The starting design is a 73-residue minibinder that lays a helix and the edge of a small sheet against its target, a bacterial polymerase beta nucleotidyltransferase domain-containing protein.

Target: MELDTVTVTQRKEALERELHRIIATLIEQYKPEKIILFGSLATGRMHEWSDIDLLIIKETDKRPLDRPTDIMAMRNYPRIAMDIFIYTPQELAYLMKHGSQFIEEILEQGKVLYEKDNQGVASSSA

Starting design: QVFFDELDEREAFRYYKRFKRALRERGLPDLDEYVFEWKGYRVYLRREEGNRYKFVFEADDGRPVMAFYFRLN

Predicted complex (target, then binder):
Amino acid sequence: MELDTVTVTQRKEALERELHRIIATLIEQYKPEKIILFGSLATGRMHEWSDIDLLIIKETDKRPLDRPTDIMAMRNYPRIAMDIFIYTPQELAYLMKHGSQFIEEILEQGKVLYEKDNQGVASSSA
Amino acid sequence: QVFFDELDEREAFRYYKRFKRALRERGLPDLDEYVFEWKGYRVYLRREEGNRYKFVFEADDGRPVMAFYFRLN
Repeated sequence: MELDTVTVTQRKEALERELHRIIATLIEQYKPEKIILFGSLATGRMHEWSDIDLLIIKETDKRPLDRPTDIMAMRNYPRIAMDIFIYTPQELAYLMKHGSQFIEEILEQGKVLYEKDNQGVASSSA
Repeated sequence: QVFFDELDEREAFRYYKRFKRALRERGLPDLDEYVFEWKGYRVYLRREEGNRYKFVFEADDGRPVMAFYFRLN
């Protein structure tokens, strides 16, 4: 529909507002090591059906299938569609070492929104 | 360990995203669970409590290798 040219811009702004709220909640309640935004919101190639896509790095002993439960139970879980992946730091390191195309694409095109430990000393020099 | 070399995570994510879009546009018959096959994986979509869904890829031995949780509008 013709309204949708402006609607994609408004969708992006709505998703960004919701993202800001959920990031604060994740940091406070879930306490992840790192949060990376990826997908269409990170690249700017938005559609009317675009979602928030997050890669969350979290130290945990839970099996992968059980990890999202803690996040979906949080207060203020957004009404906008979200896709959440949760890896441990060790799993992320393994995938990077073994050349996972999925992880490489996320790290190349995504945006780090939060990192618990400051590892940016080298990156800040540029 | 379920995201290691046994599953092409990028293709799985794309398949999931297309499937979720189709659910939003068309809906599904009034069933609590759907089972499919994709690239040798058993894939199931299951309705949880409320308007929440679980979308799971399982290996041949029934081990879950990737899962997504979402809501329909």

From the binder's helix, F13 rests on an aromatic patch of the target, while K17, K20 and R24 form salt bridges with nearby target aspartates. The binder's last strand runs past target F85, L65, P68 and M72. All structures here are computed, and each outcome comes from comparing predicted interfaces, with nothing measured. Every mutant is made from, and judged against, the best so far, called the working design.

What happens with Y69A, which removes a binder tyrosine that packs on target P68 and M72 and hydrogen-bonds to the backbone of L65? The mutant scores level with the starting design, which stays in place. Alanine still touches P68 and M72, and its backbone now hydrogen-bonds to that of target I84. Binder K54 also finds hydrogen bonds to the target, so the new contacts may offset the missing ring.

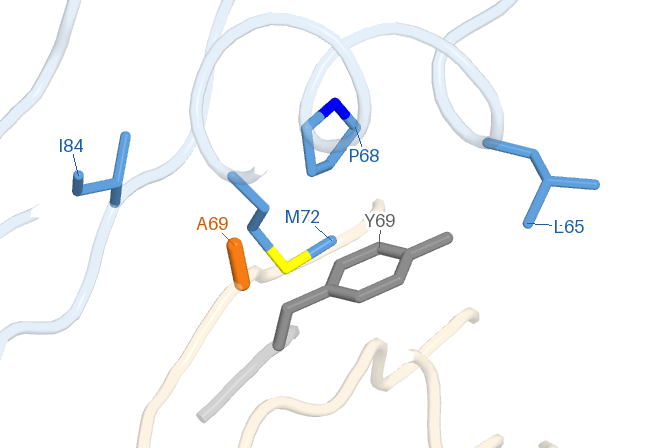
Y69A beside target L65, P68, M72 and I84, with the old side chain in gray, the new one in orange and target residues in blue. Only one of the repeated predictions is pictured each time, with dashes for its possible hydrogen bonds; the description keeps to bonds found in a majority of the models.

How does F13K fare, putting lysine where the binder's phenylalanine lies against target F38, F85 and F102? It scores below the working design, and the model cannot place the binder with confidence. There are thus no reliable contacts to read, but a flexible, charged chain is probably a poor partner for those aromatic rings.

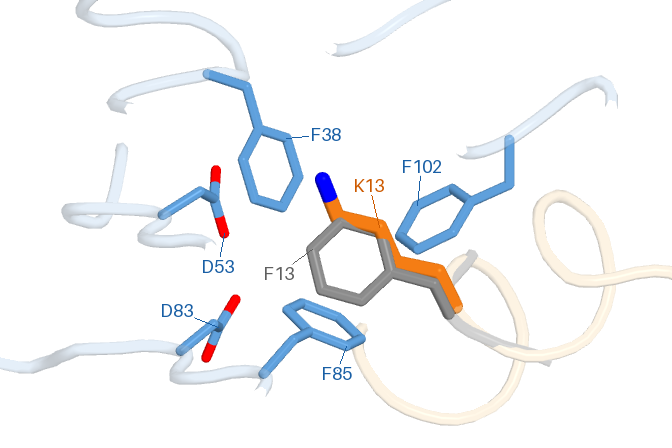
F13K with target F38, D53, D83, F85 and F102.

What comes of making F3Q, E9P and P64H together? Binder F3 has no lasting contact, E9 leans on target F102, and the binder's P64 touches target L65. The mutant scores about the same and is set aside. Q3 remains unengaged, P9 meets target L95 and F102, and H64 reaches target R63, P64 and L65. Touching more of the target's surface evidently need not improve a design.

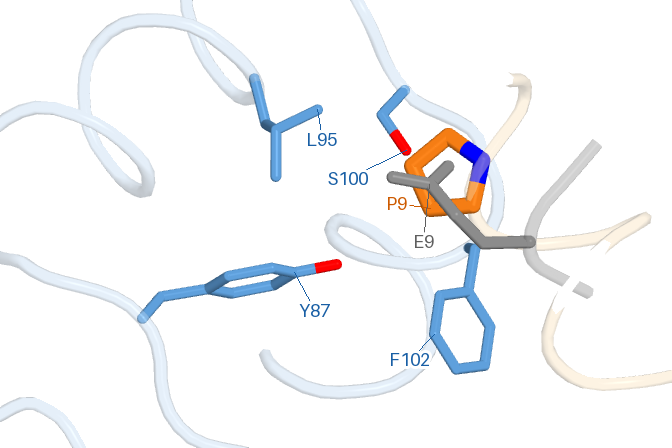
E9P near target Y87, L95, S100 and F102.

What does F13Y do, adding a hydroxyl to the binder ring that sits on target F38, F85 and F102? It scores on a par with the working design, so phenylalanine stays. Tyrosine keeps that packing and adds a hydrogen bond to target D53. Taken with the lysine result, this suggests that the ring is what matters, and that the neighboring acid can accommodate a hydroxyl.

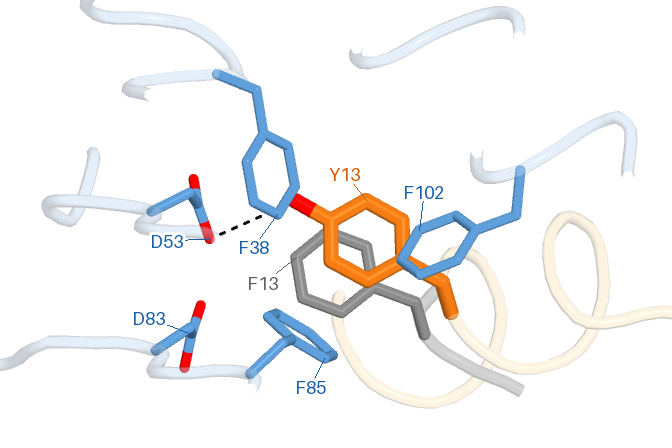
F13Y among target F38, D53, D83, F85 and F102.

Where do F4M, E9S and P64L lead? In the binder, F4 packs on target E91 and L95, E9 on F102, and P64 on L65. The mutant scores neither above nor below the working design and is not kept. M4 has no steady hold on the target, while S9 and L64 retain their predecessors' partners. These positions appear tolerant, although opposing effects could cancel.

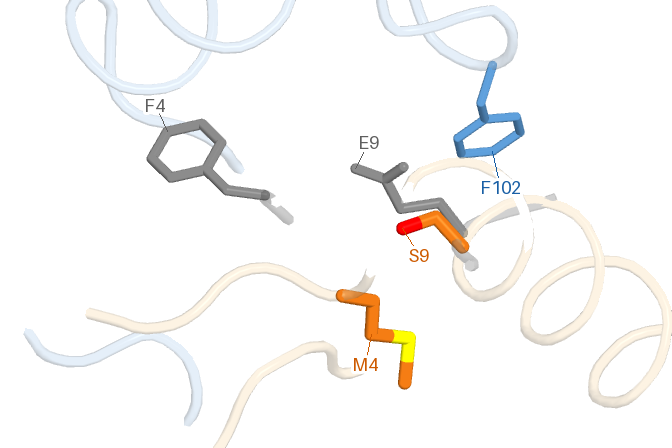
F4M and E9S with target F102, the old binder laid onto the new pose.

What follows from E48L and A67L, when binder E48 has no consistent partner and A67 touches target L65? This pair scores above the working design and takes its place. L48 makes no steady contact either, L67 packs on target L65, and binder F3 and F13 gain contacts with target P64 and D83. A larger nonpolar side chain plausibly covers L65 better than alanine, but the two replacements cannot be credited separately.

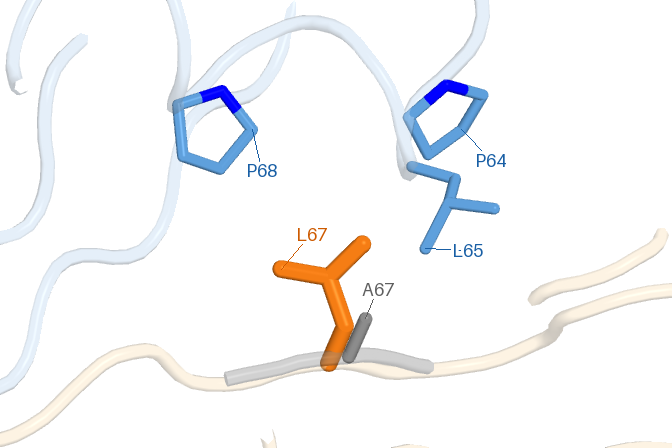
A67L beside target P64, L65 and P68.

How do R52W, K54L and Y69A behave as a group? Binder R52 grazes target M72, K54 has no regular contact, and Y69 rests on P68 and M72. The mutant scores above the working design, and all three replacements are carried forward. W52 spreads across target I71, M72, Y77, M82 and I84, and hydrogen-bonds to Y77. L54 only brushes L65 and P68, while A69 touches P68 and pairs with the I84 backbone. Binder L48 now reaches target M72 too. Tryptophan's broad ring suits this largely nonpolar patch and is a likely contributor, perhaps given room by the smaller residue at 69, though its share is not isolated.

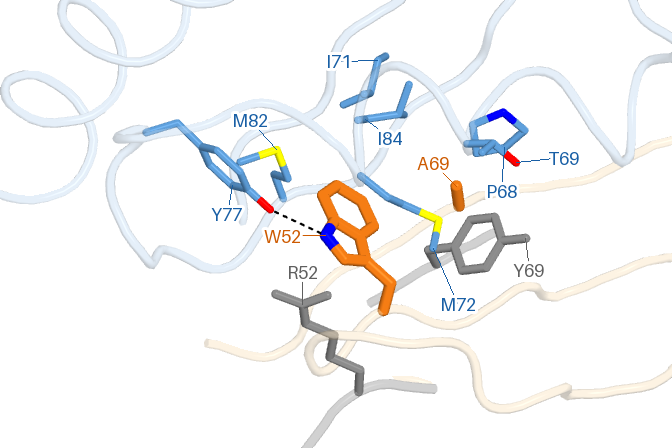
R52W and Y69A with target P68, I71, M72, Y77, M82 and I84.

What is the effect of E9Q, which takes the charge off a binder glutamate that now hydrogen-bonds to target S100 and packs on F102? The mutant scores even with the working design, and glutamate is retained. Glutamine makes the same contacts, so the negative charge seems unnecessary here.

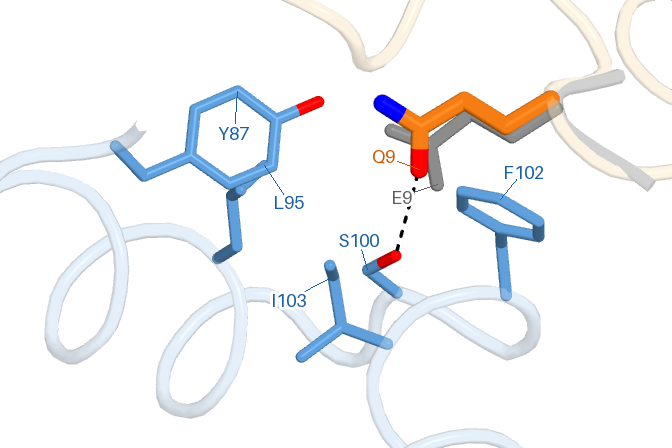
E9Q near target L95, S100, F102 and I103.

What about R10K with F70Y? Binder R10 hydrogen-bonds to target Q101, packs on Q101 and F102, and forms a salt bridge with E105, while F70 lies against D83. The pair scores below the working design and is dropped. Lysine preserves the packing and salt bridge but loses the hydrogen bond, and Y70 merely skims target M82 and D83. Arginine's branched tip may serve Q101 and E105 at once in a way lysine cannot, but either replacement could be responsible.

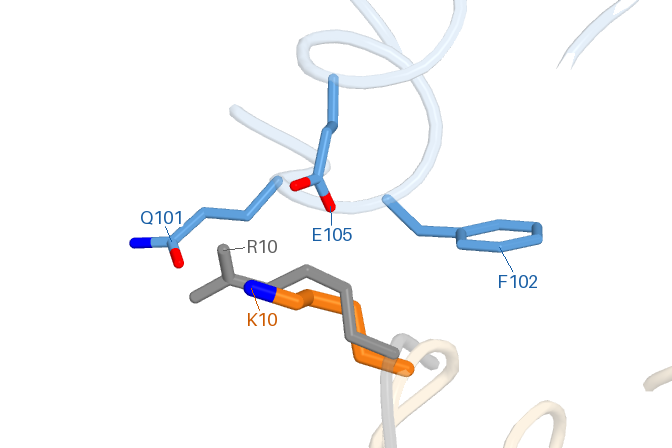
R10K facing target Q101, F102 and E105.

What results from R24D and W52F, given that binder R24 pairs with target D51 and W52 covers the patch around M72 and Y77? The mutant scores below the working design, which stands. D24 loses the salt bridge and brings a negative charge toward an acidic surface. F52 still touches target M72 and Y77, but gives up I71, M82, I84 and the hydrogen bond. Both the charge reversal and the smaller ring are plausible causes.

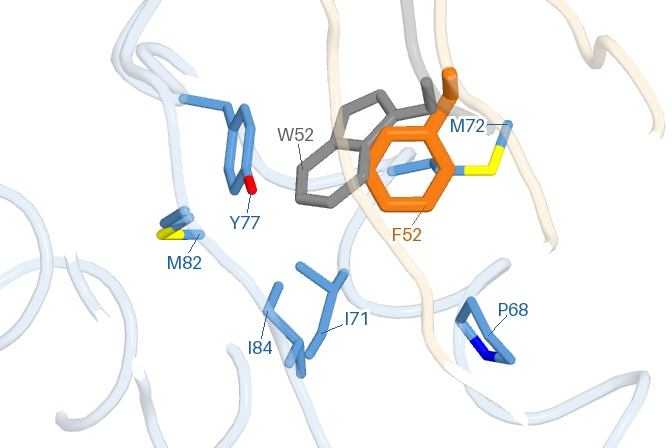
W52F with target I71, M72, Y77, M82 and I84.

How does the interface respond to Q1R, L67Y and F68Y? Binder Q1 has no stable contact, L67 packs on target P64 and L65, and F68 packs on F85. This combination scores far below the working design and is discarded. R1 finds no partner, both tyrosines keep the earlier packing, and Y67 even adds a hydrogen bond to the backbone of target I86. Elsewhere, binder R10 loses its bond to target Q101, and M66 leaves F85. The added bulk may unsettle the strand, but the contacts do not single out a cause.

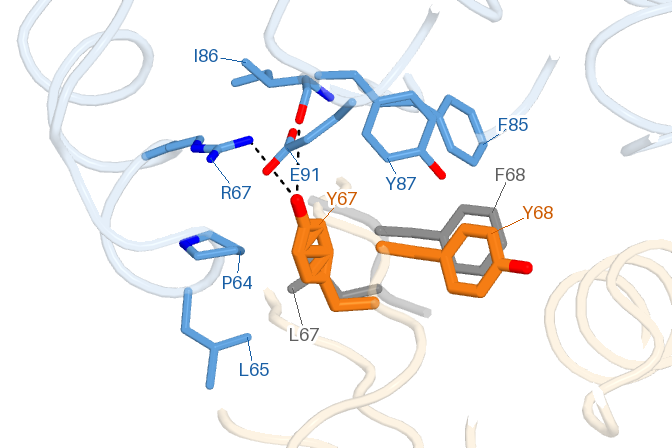
L67Y and F68Y near target P64, L65, F85, I86 and Y87.

What does M66F bring, exchanging a binder methionine that lies on target F85 and F102 for an aromatic ring? The mutant scores far above the working design and succeeds it. Phenylalanine has the same partners, while binder F13 gains contacts with target D53 and D83, and binder R71 with M82. As the only replacement, M66F earns the credit. A flat, rigid ring probably fits the target's phenylalanines more snugly than a flexible chain, helping its neighbors settle.

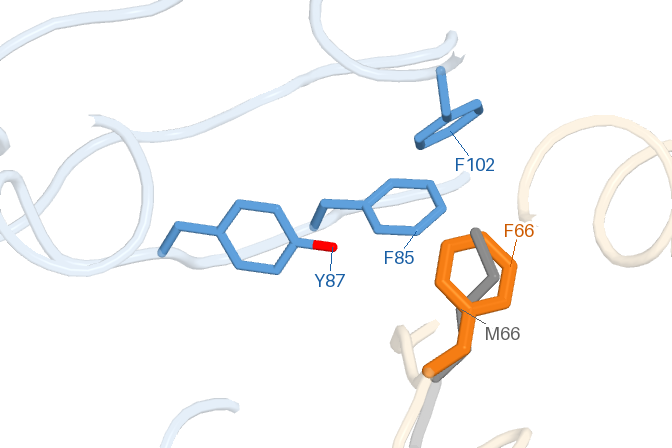
M66F against target F85, Y87 and F102.

What happens when E9Q, Y16A and F66Q are combined? Binder E9 meets target S100 and F102, Y16 packs on and hydrogen-bonds to D83, and F66 lies on F85 and F102. The mutant scores below the working design and goes no further. Q9 keeps its contacts, A16 loses hold of D83, and Q66 retains only F85. Since E9Q alone made no difference earlier, the loss of one or both rings is the likelier explanation.

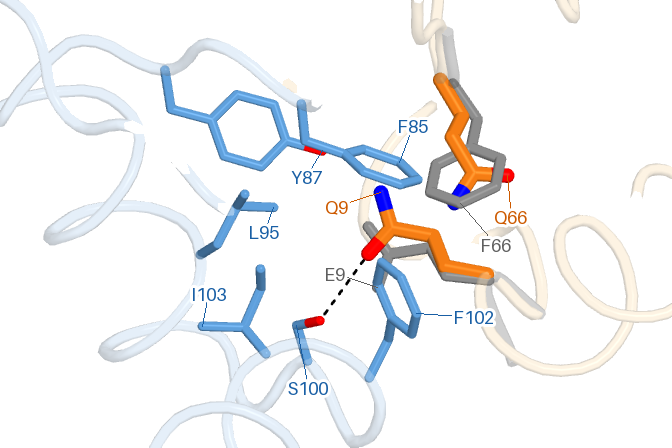
E9Q and F66Q with target F85, Y87, S100 and F102.

How do Y16K, R24M and L67W turn out? Binder Y16 engages target D83, R24 pairs with D51, and L67 sits on P64 and L65. Together they score far below the working design, and none is adopted. K16 forms a salt bridge with target D83, M24 trades the D51 salt bridge for packing on W49, and W67 extends to Y87. Binder F13 and R71 lose their contacts with target D83 and M82. Both mutants with a large ring at 67 have fared poorly, hinting at limited room, though each carries other replacements.

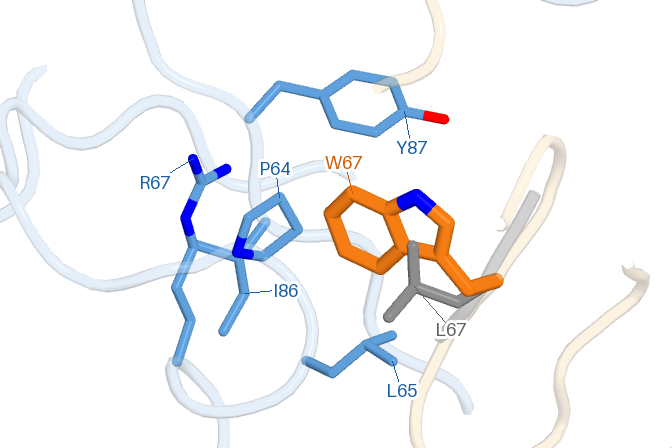
L67W beside target P64, L65, I86 and Y87.

What does R10T change, shortening the binder arginine that reaches target Q101, F102 and E105? It scores far below the working design and is left behind. Threonine scarcely reaches F102, the hydrogen bond and salt bridge vanish, and the binder shifts, with its F13 losing target D53 and D83 and its V56 losing L65. The long, charged side chain appears to hold the whole binder in position.

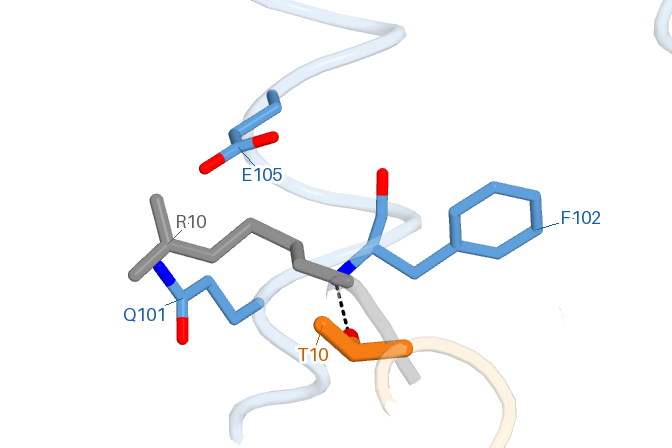
R10T with target Q101, F102 and E105.

And what of F66Y, which adds a hydroxyl to the binder ring packed on target F85 and F102? The mutant scores far below the working design, so phenylalanine remains. Tyrosine touches the same residues, but the contacts that binder F13 and R71 gained with M66F disappear. The contacts alone do not explain so large a drop. Perhaps the longer, polar-tipped ring cannot seat properly here, whereas at position 13 the hydroxyl finds a partner in target D53.

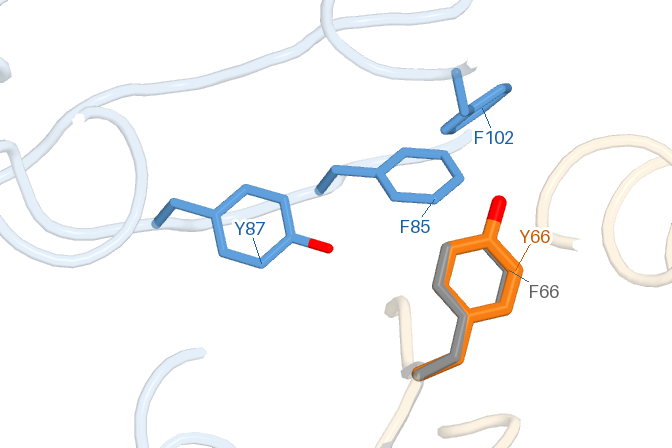
F66Y against target F85, Y87 and F102.

The best design overall carries E48L, R52W, K54L, M66F, A67L and Y69A. It scores far above the start, and its interface is predicted with confidence.

Final design: QVFFDELDEREAFRYYKRFKRALRERGLPDLDEYVFEWKGYRVYLRRLEGNWYLFVFEADDGRPVFLFAFRLN

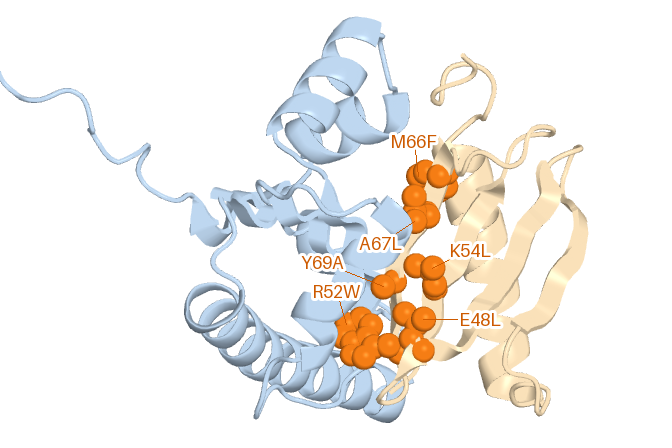
The whole final complex, with the target in pale blue, the binder in pale orange and side chains that differ from the start as orange spheres.

The predictions favor a binder that covers the target's F38, F85 and F102 patch with rings: phenylalanine or tyrosine at binder position 13, and phenylalanine at 66. They also favor arginine at 10, reaching target Q101 and E105. On the evidence of combined replacements, they lean toward tryptophan at 52 for the patch around target M72 and Y77, leucine at 67 for P64 and L65, and tyrosine at 16 for D83. Binder K17, K20 and R24 complement the target's acidic D51, D53 and D83, and the last strand pairs with the target backbone through A69 and R71. Binder positions 9 and 64 appear forgiving.

The clearest things to avoid in the binder are lysine at 13, a short side chain such as threonine at 10, and tyrosine at 66. Large rings at 67, a smaller ring at 52 and loss of the positive charge at 24 also look unfavorable, though each was tried only alongside other replacements.